Antibody Fv variants against ribosomal protein L7Ae/L30e/S12e/Gadd45 from Bacillota

Target sequence: MSLSKLKKASQTAIGVNESLKAVEEGAAKMVFIAQDADDHIVEPLKQKCNELQLDIKYVTTMKELGQAAGIEVNATSACIID

Starting Fv, with each chain numbered sequentially: VH: QVQLQESGPGLVKPSETLSLTCTVSGFPVSLGVWHWVRQAPGKGLEWLGVIYLTGRTLYNTPFTSRLTISVDTSKNQFSLKLSSVTAADTAVYYCARGANGGLSHWGQGTLVTVSS VL: EIVLTQSPDFQSVTPKEKVTITCRASQSDVINIHWYQQKPDQSPKLLIKHEDELVSGIPSRFSGSGSGTDFTLTINSLEAEDAATYYCQQDKNGPVTFGQGTKLEIK

All structures and binding outcomes described here were computed predictions, and none was measured experimentally.

(1) Light N32S raised predicted affinity over the starting design. Asn32, in CDR-L1, had hydrogen-bonded to Lys5 in a target helix, and the shorter serine kept that bond. The contacts therefore did not explain the gain. This mutant became the template, the design on which further mutations were made and against which they were judged.

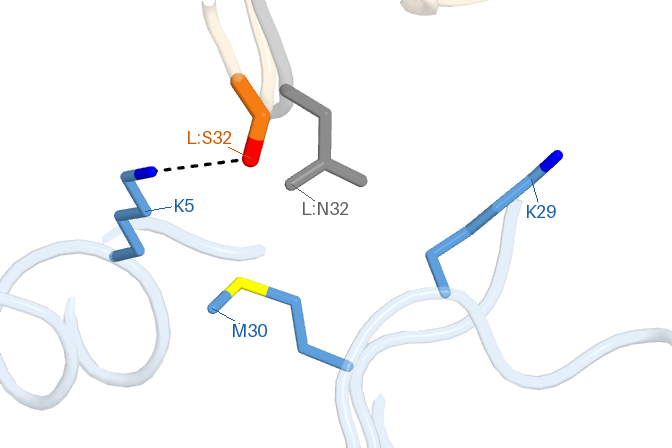
Light N32S near target Lys5, Lys29 and Met30, with the old side chain in gray, the new one in orange and target residues in blue. Throughout, dashed lines are the polar contacts of just the one model drawn; some don't hold up in repeat predictions, and the text doesn't count them.

(2) Heavy N100L left predicted binding essentially unchanged. Asn100, in CDR-H3, had rested against target Lys29, Leu54 and Asp55 and hydrogen-bonded to the Asp55 backbone. Leucine, lacking a polar group, gave up Asp55 but reached target Val31. Light His50 also met target Met30, and the light Asn93 backbone bonded to target Asp82, which may have offset the loss. The template was retained.

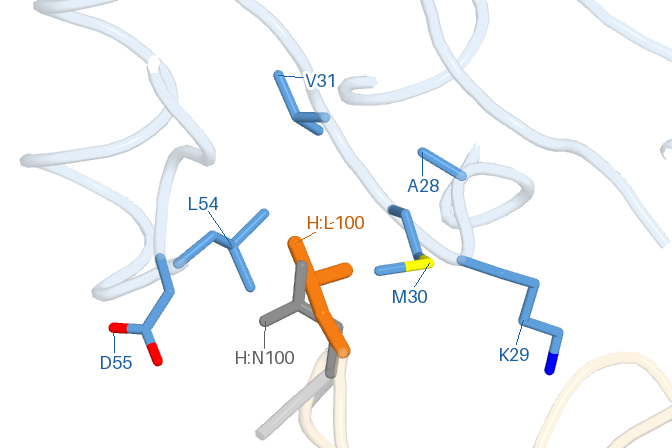
Heavy N100L with target Lys29, Val31, Leu54 and Asp55.

(3) Heavy R97Y+N100Q+G101K was strongly disfavored by the calculation. In the template's CDR-H3, Arg97 and Asn100 had bonded to the backbones of target Leu52 and Asp55, respectively, while Gly101 grazed Asp55. The mutant could not be placed reliably on the target and was discarded, with no single mutation identifiable as the cause.

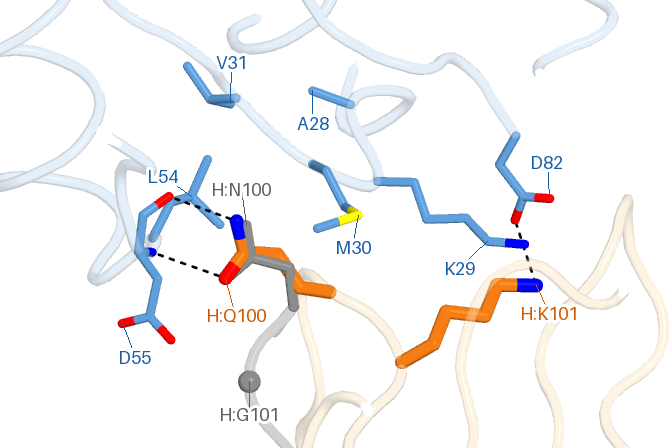
Heavy N100Q+G101K with target Lys29, Leu54, Asp55 and Asp82.

(4) Heavy F27S made little difference to predicted affinity. The CDR-H1 phenylalanine had lain against target Gln53, whereas the small serine found no lasting partner. Heavy Arg97 lost its bond to the target Leu52 backbone, but heavy Ala99, heavy Asn100 and light His50 gained contacts with target Leu54, Lys29 and Asp55, respectively, perhaps in compensation. The mutation was not kept.

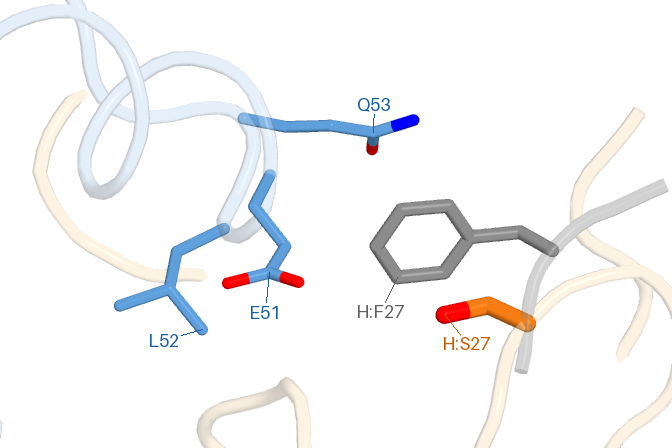
Heavy F27S with target Glu51, Leu52 and Gln53.

(5) With heavy R97N, predicted binding stayed about level. Arginine had bonded to the target Leu52 backbone and leaned on Gln53, which the shorter asparagine only brushed. New hydrogen bonds from heavy Asn100 to the target Lys29 backbone and from light His50 to target Asp55 may have made up the difference. Arg97 remained in the template.

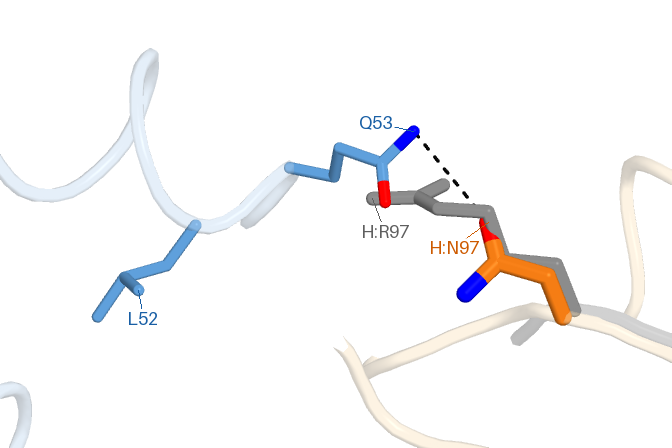
Heavy R97N with target Leu52 and Gln53.

(6) Light I31D caused predicted affinity to fall sharply. Ile31, in CDR-L1, had bonded through its backbone to target Lys5 and laid its side chain against target strand residues Lys29 and Met30. No dependable binding mode emerged for the mutant, which was dropped. Aspartate probably suited this site poorly because it offers little nonpolar surface and is costly to withdraw from water.

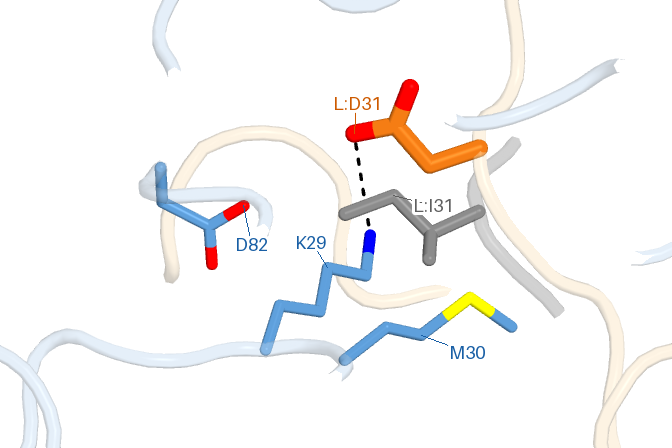
Light I31D with target Lys29, Met30 and Asp82.

(7) Heavy L53P greatly improved predicted binding. The CDR-H2 leucine had touched target Leu52, whereas proline sat against target Glu25 and Gly26, where a helix gives way to a loop. Light His50 also gained contact with target Met30, and the light Asp91 backbone bonded to target Lys29. The compact, rigid ring plausibly fitted the surface left open by glycine. This mutant became the template.

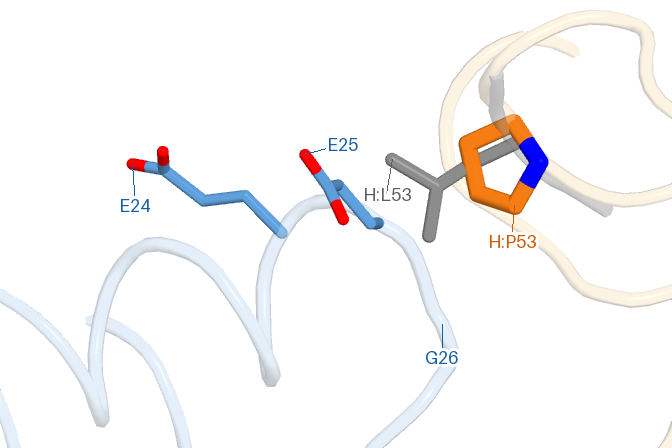
Heavy L53P with target Glu24, Glu25 and Gly26, the previous binder superimposed on the new pose.

(8) Heavy R97L lowered predicted affinity substantially and was not retained. Leucine could not reproduce arginine's hydrogen bond to the target Leu52 backbone and only skimmed Gln53. Despite some gains elsewhere, heavy Val33, heavy Pro53 and light Ser32 lost their contacts with target Gly26, Glu25 and Lys5, respectively. Since R97N had shed the same backbone bond harmlessly in an earlier template, these wider losses may have mattered more.

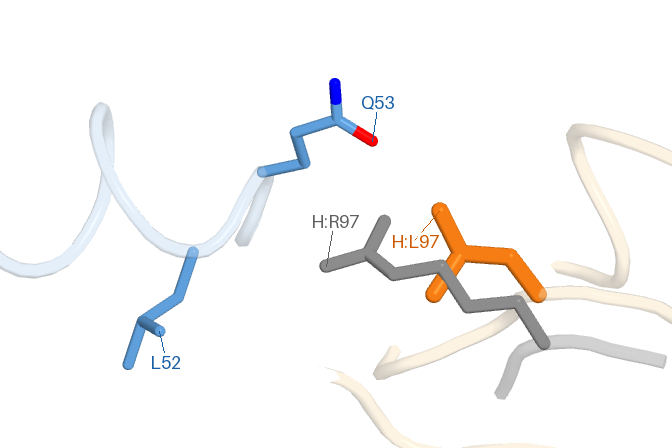
Heavy R97L with target Leu52 and Gln53.

(9) Heavy L31S + light I31L+E51D was favored by the calculation and became the template. In CDR-H1, serine largely withdrew from target Leu52. Light Leu31 preserved the backbone bond to target Lys5 and the packing against Lys29 and Ile80, and now also leaned on Lys5. Light Asp51, in CDR-L2, kept the salt bridge to that lysine, although light Ser32 lost its bond there. Target Asp82 gained a salt bridge from light Lys92 and a main-chain hydrogen bond with light Asn93. The benefit could not be assigned to any one mutation.

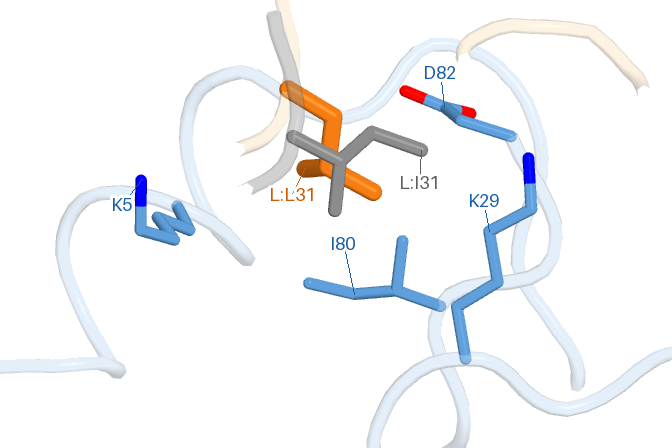
Light I31L with target Lys5, Lys29, Ile80 and Asp82.

(10) Light D91Q+K92Y+N93Y, in CDR-L3, markedly reduced predicted binding. Asp91 had engaged target Lys29, while Lys92 and Asn93 held target Asp82. In the mutant, Gln91 and Tyr93 had no stable partners, and Tyr92 lay against target Lys29 and Met30. The binder shifted, losing heavy-chain contacts with target Glu25 and Gly26. Aromatic packing apparently did not replace the loop's polar contacts, and the template stood.

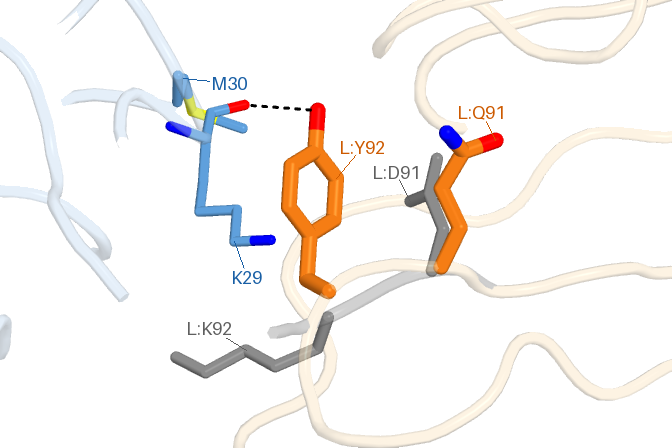
Light D91Q+K92Y with target Lys29 and Met30, the previous binder superimposed on the new pose.

(11) For heavy F27V+Y52K + light E53Q, predicted affinity fell steeply. Heavy Val27 lost phenylalanine's contact with target Leu52, and neutral light Gln53 could not maintain the CDR-L2 salt bridge to target Lys57. Heavy Lys52 stayed against target Gly26, as tyrosine had, and added a bond to its backbone, but the pose moved and heavy Pro53 left target Glu25 and Gly26. The individual effects were not separable, and none of the mutations was kept.

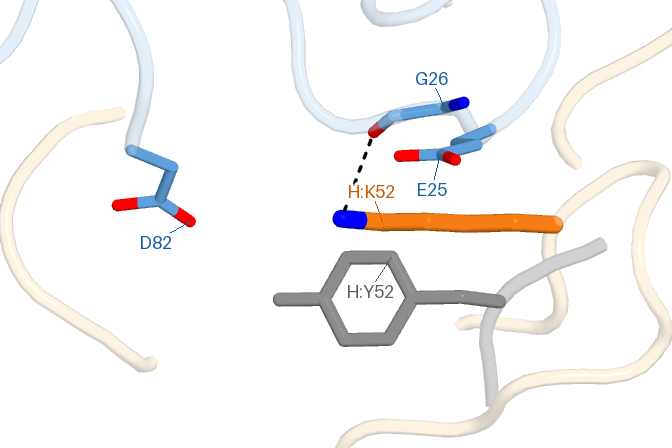
Heavy Y52K with target Glu25, Gly26 and Asp82.

(12) The calculation heavily disfavored heavy F27K+Y52P + light D51I, which was set aside. These mutations removed the aromatic rings that had met target Leu52 and Gly26, along with the carboxylate paired with target Lys5. Any of these losses could have contributed, but the modelled complex was too uncertain to show new contacts.

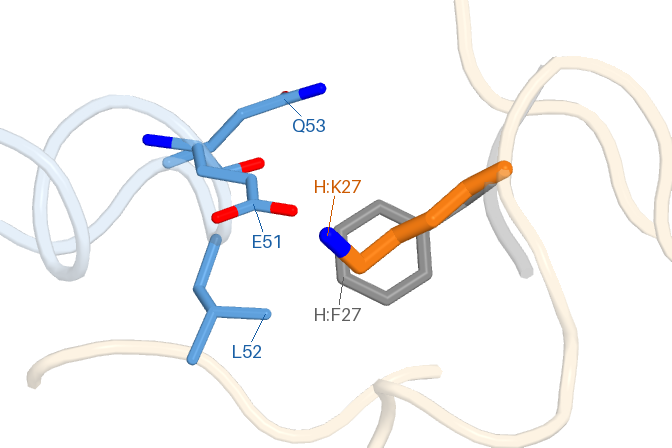
Heavy F27K with target Glu51, Leu52 and Gln53, the mutant superimposed on the template's pose.

(13) Light D51S alone greatly reduced predicted binding. Aspartate had formed a salt bridge with target Lys5, and with the short, neutral serine no trustworthy pose was obtained. Both glutamate and aspartate had supported that bridge, suggesting that negative charge mattered more here than side-chain length. Asp51 was retained.

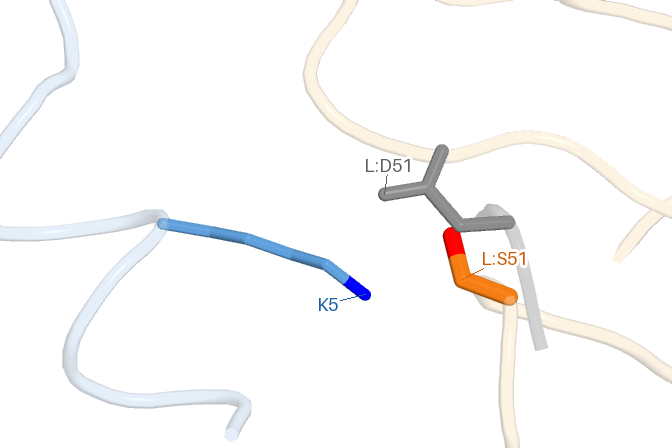
Light D51S with target Lys5.

(14) Heavy N100L, repeated on the current template, produced a large fall in predicted affinity and was rejected. Leucine still touched target Lys29 and Leu54 but again gave up the packing and backbone hydrogen bond at Asp55. The bond between light Asn93 and target Asp82, gained in mutant 2, was lost this time. The cost of removing the amide thus seemed to depend on whether other contacts compensated.

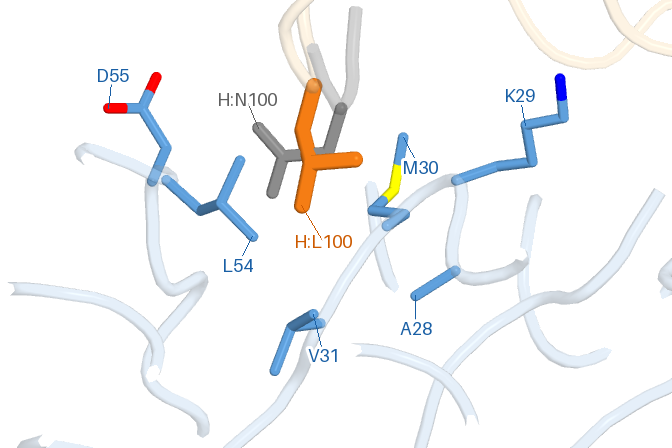
Heavy N100L with target Lys29, Met30, Leu54 and Asp55.

(15) Predicted binding was practically unchanged by heavy T54N. The CDR-H2 threonine had rested on target Glu25, and asparagine made no persistent contact. That interaction appeared dispensable, perhaps because heavy Pro53 also covered Glu25. The template kept threonine.

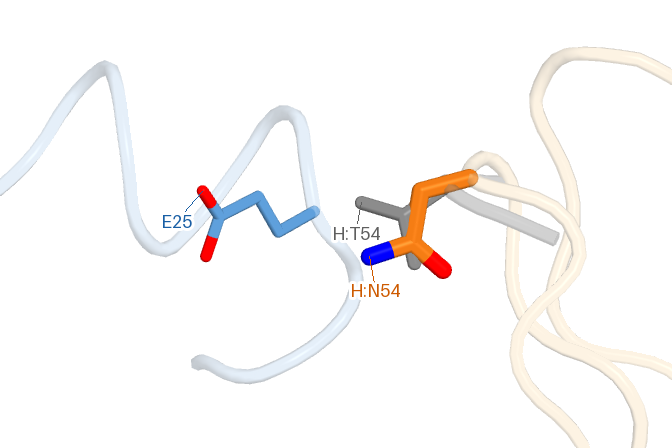
Heavy T54N with target Glu25.

(16) Heavy G101A sharply lowered predicted affinity and was not carried forward. Glycine had made no consistent target contact, and alanine only grazed target Asp55. Heavy Arg97 and Ala99 gained contacts with target Gln53 and Leu54, while heavy Phe27, Val33 and Pro53 parted from target Leu52, Gly26 and Glu25, respectively. The added methyl group may have altered a CDR-H3 conformation that let the neighboring loops seat.

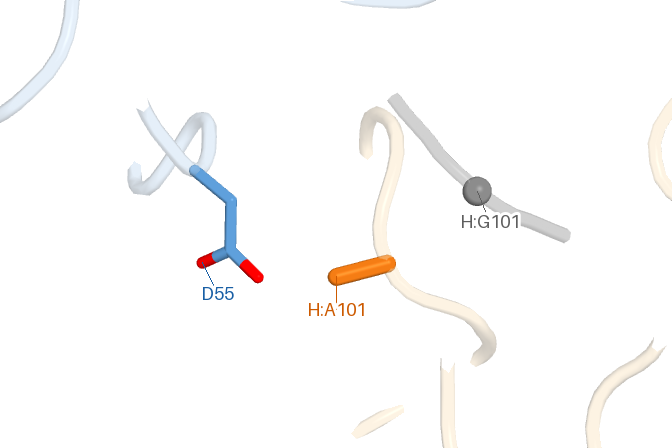
Heavy G101A with target Asp55.

(17) Heavy F27Y was neither favored nor disfavored by the calculation. Tyrosine preserved the ring contact with target Leu52, added a hydrogen bond to its backbone and reached target Gln53, whose backbone also bonded to heavy Arg97. These additions brought no evident benefit, possibly because the new bonds merely replaced bonds to water. The template was left as it was.

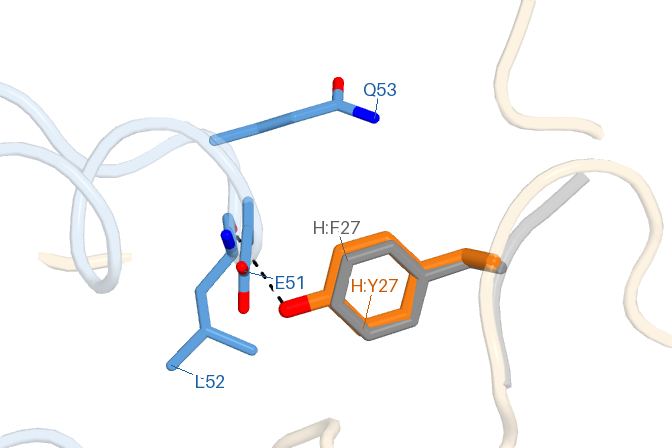
Heavy F27Y with target Glu51, Leu52 and Gln53.

The best design overall was mutant 9, which carried heavy L31S+L53P and light I31L+N32S+E51D. Its predicted binding was far better than that of the starting Fv, and its interface was modelled with confidence.

Final sequence: VH: QVQLQESGPGLVKPSETLSLTCTVSGFPVSSGVWHWVRQAPGKGLEWLGVIYPTGRTLYNTPFTSRLTISVDTSKNQFSLKLSSVTAADTAVYYCARGANGGLSHWGQGTLVTVSS VL: EIVLTQSPDFQSVTPKEKVTITCRASQSDVLSIHWYQQKPDQSPKLLIKHDDELVSGIPSRFSGSGSGTDFTLTINSLEAEDAATYYCQQDKNGPVTFGQGTKLEIK

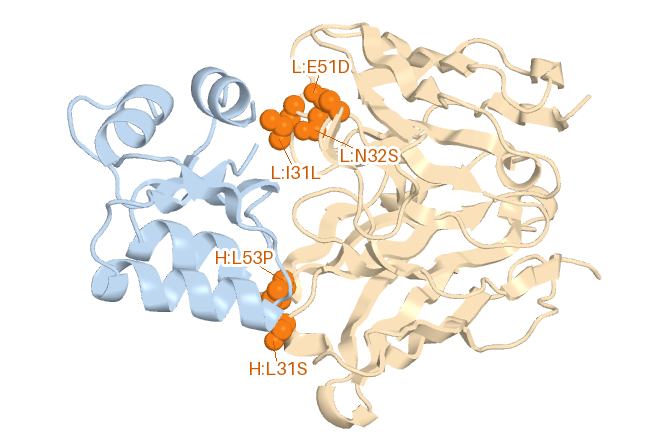
The final complex, with the target in pale blue, the binder in pale orange and side chains that differ from the start as orange spheres.

In the light chain, the predictions favored charges complementary to the target's. The clearest case was an acidic residue at position 51, facing target Lys5. Light Lys49, Glu53 and Lys92 paired with target Asp55, Lys57 and Asp82, respectively, although none was mutated alone. Light position 31 suited a branched hydrophobic side chain against target Lys29 and Ile80, and serine was preferred to asparagine at light position 32.

In the heavy chain, the predictions favored proline at position 53 against target Glu25 and Gly26, with Val33 and Tyr52 alongside. Once that proline was present, CDR-H3 did best with Arg97 and Asn100 hydrogen-bonding to the target backbone at Leu52 and Asp55, and with glycine at position 101. Heavy positions 27 and 54 tolerated the single mutations tried. The calculations argued against aspartate at light 31, a neutral residue at light 51, wholesale replacement of light 91 to 93, alanine at heavy 101 and, in the later templates, leucine at heavy 97 or 100.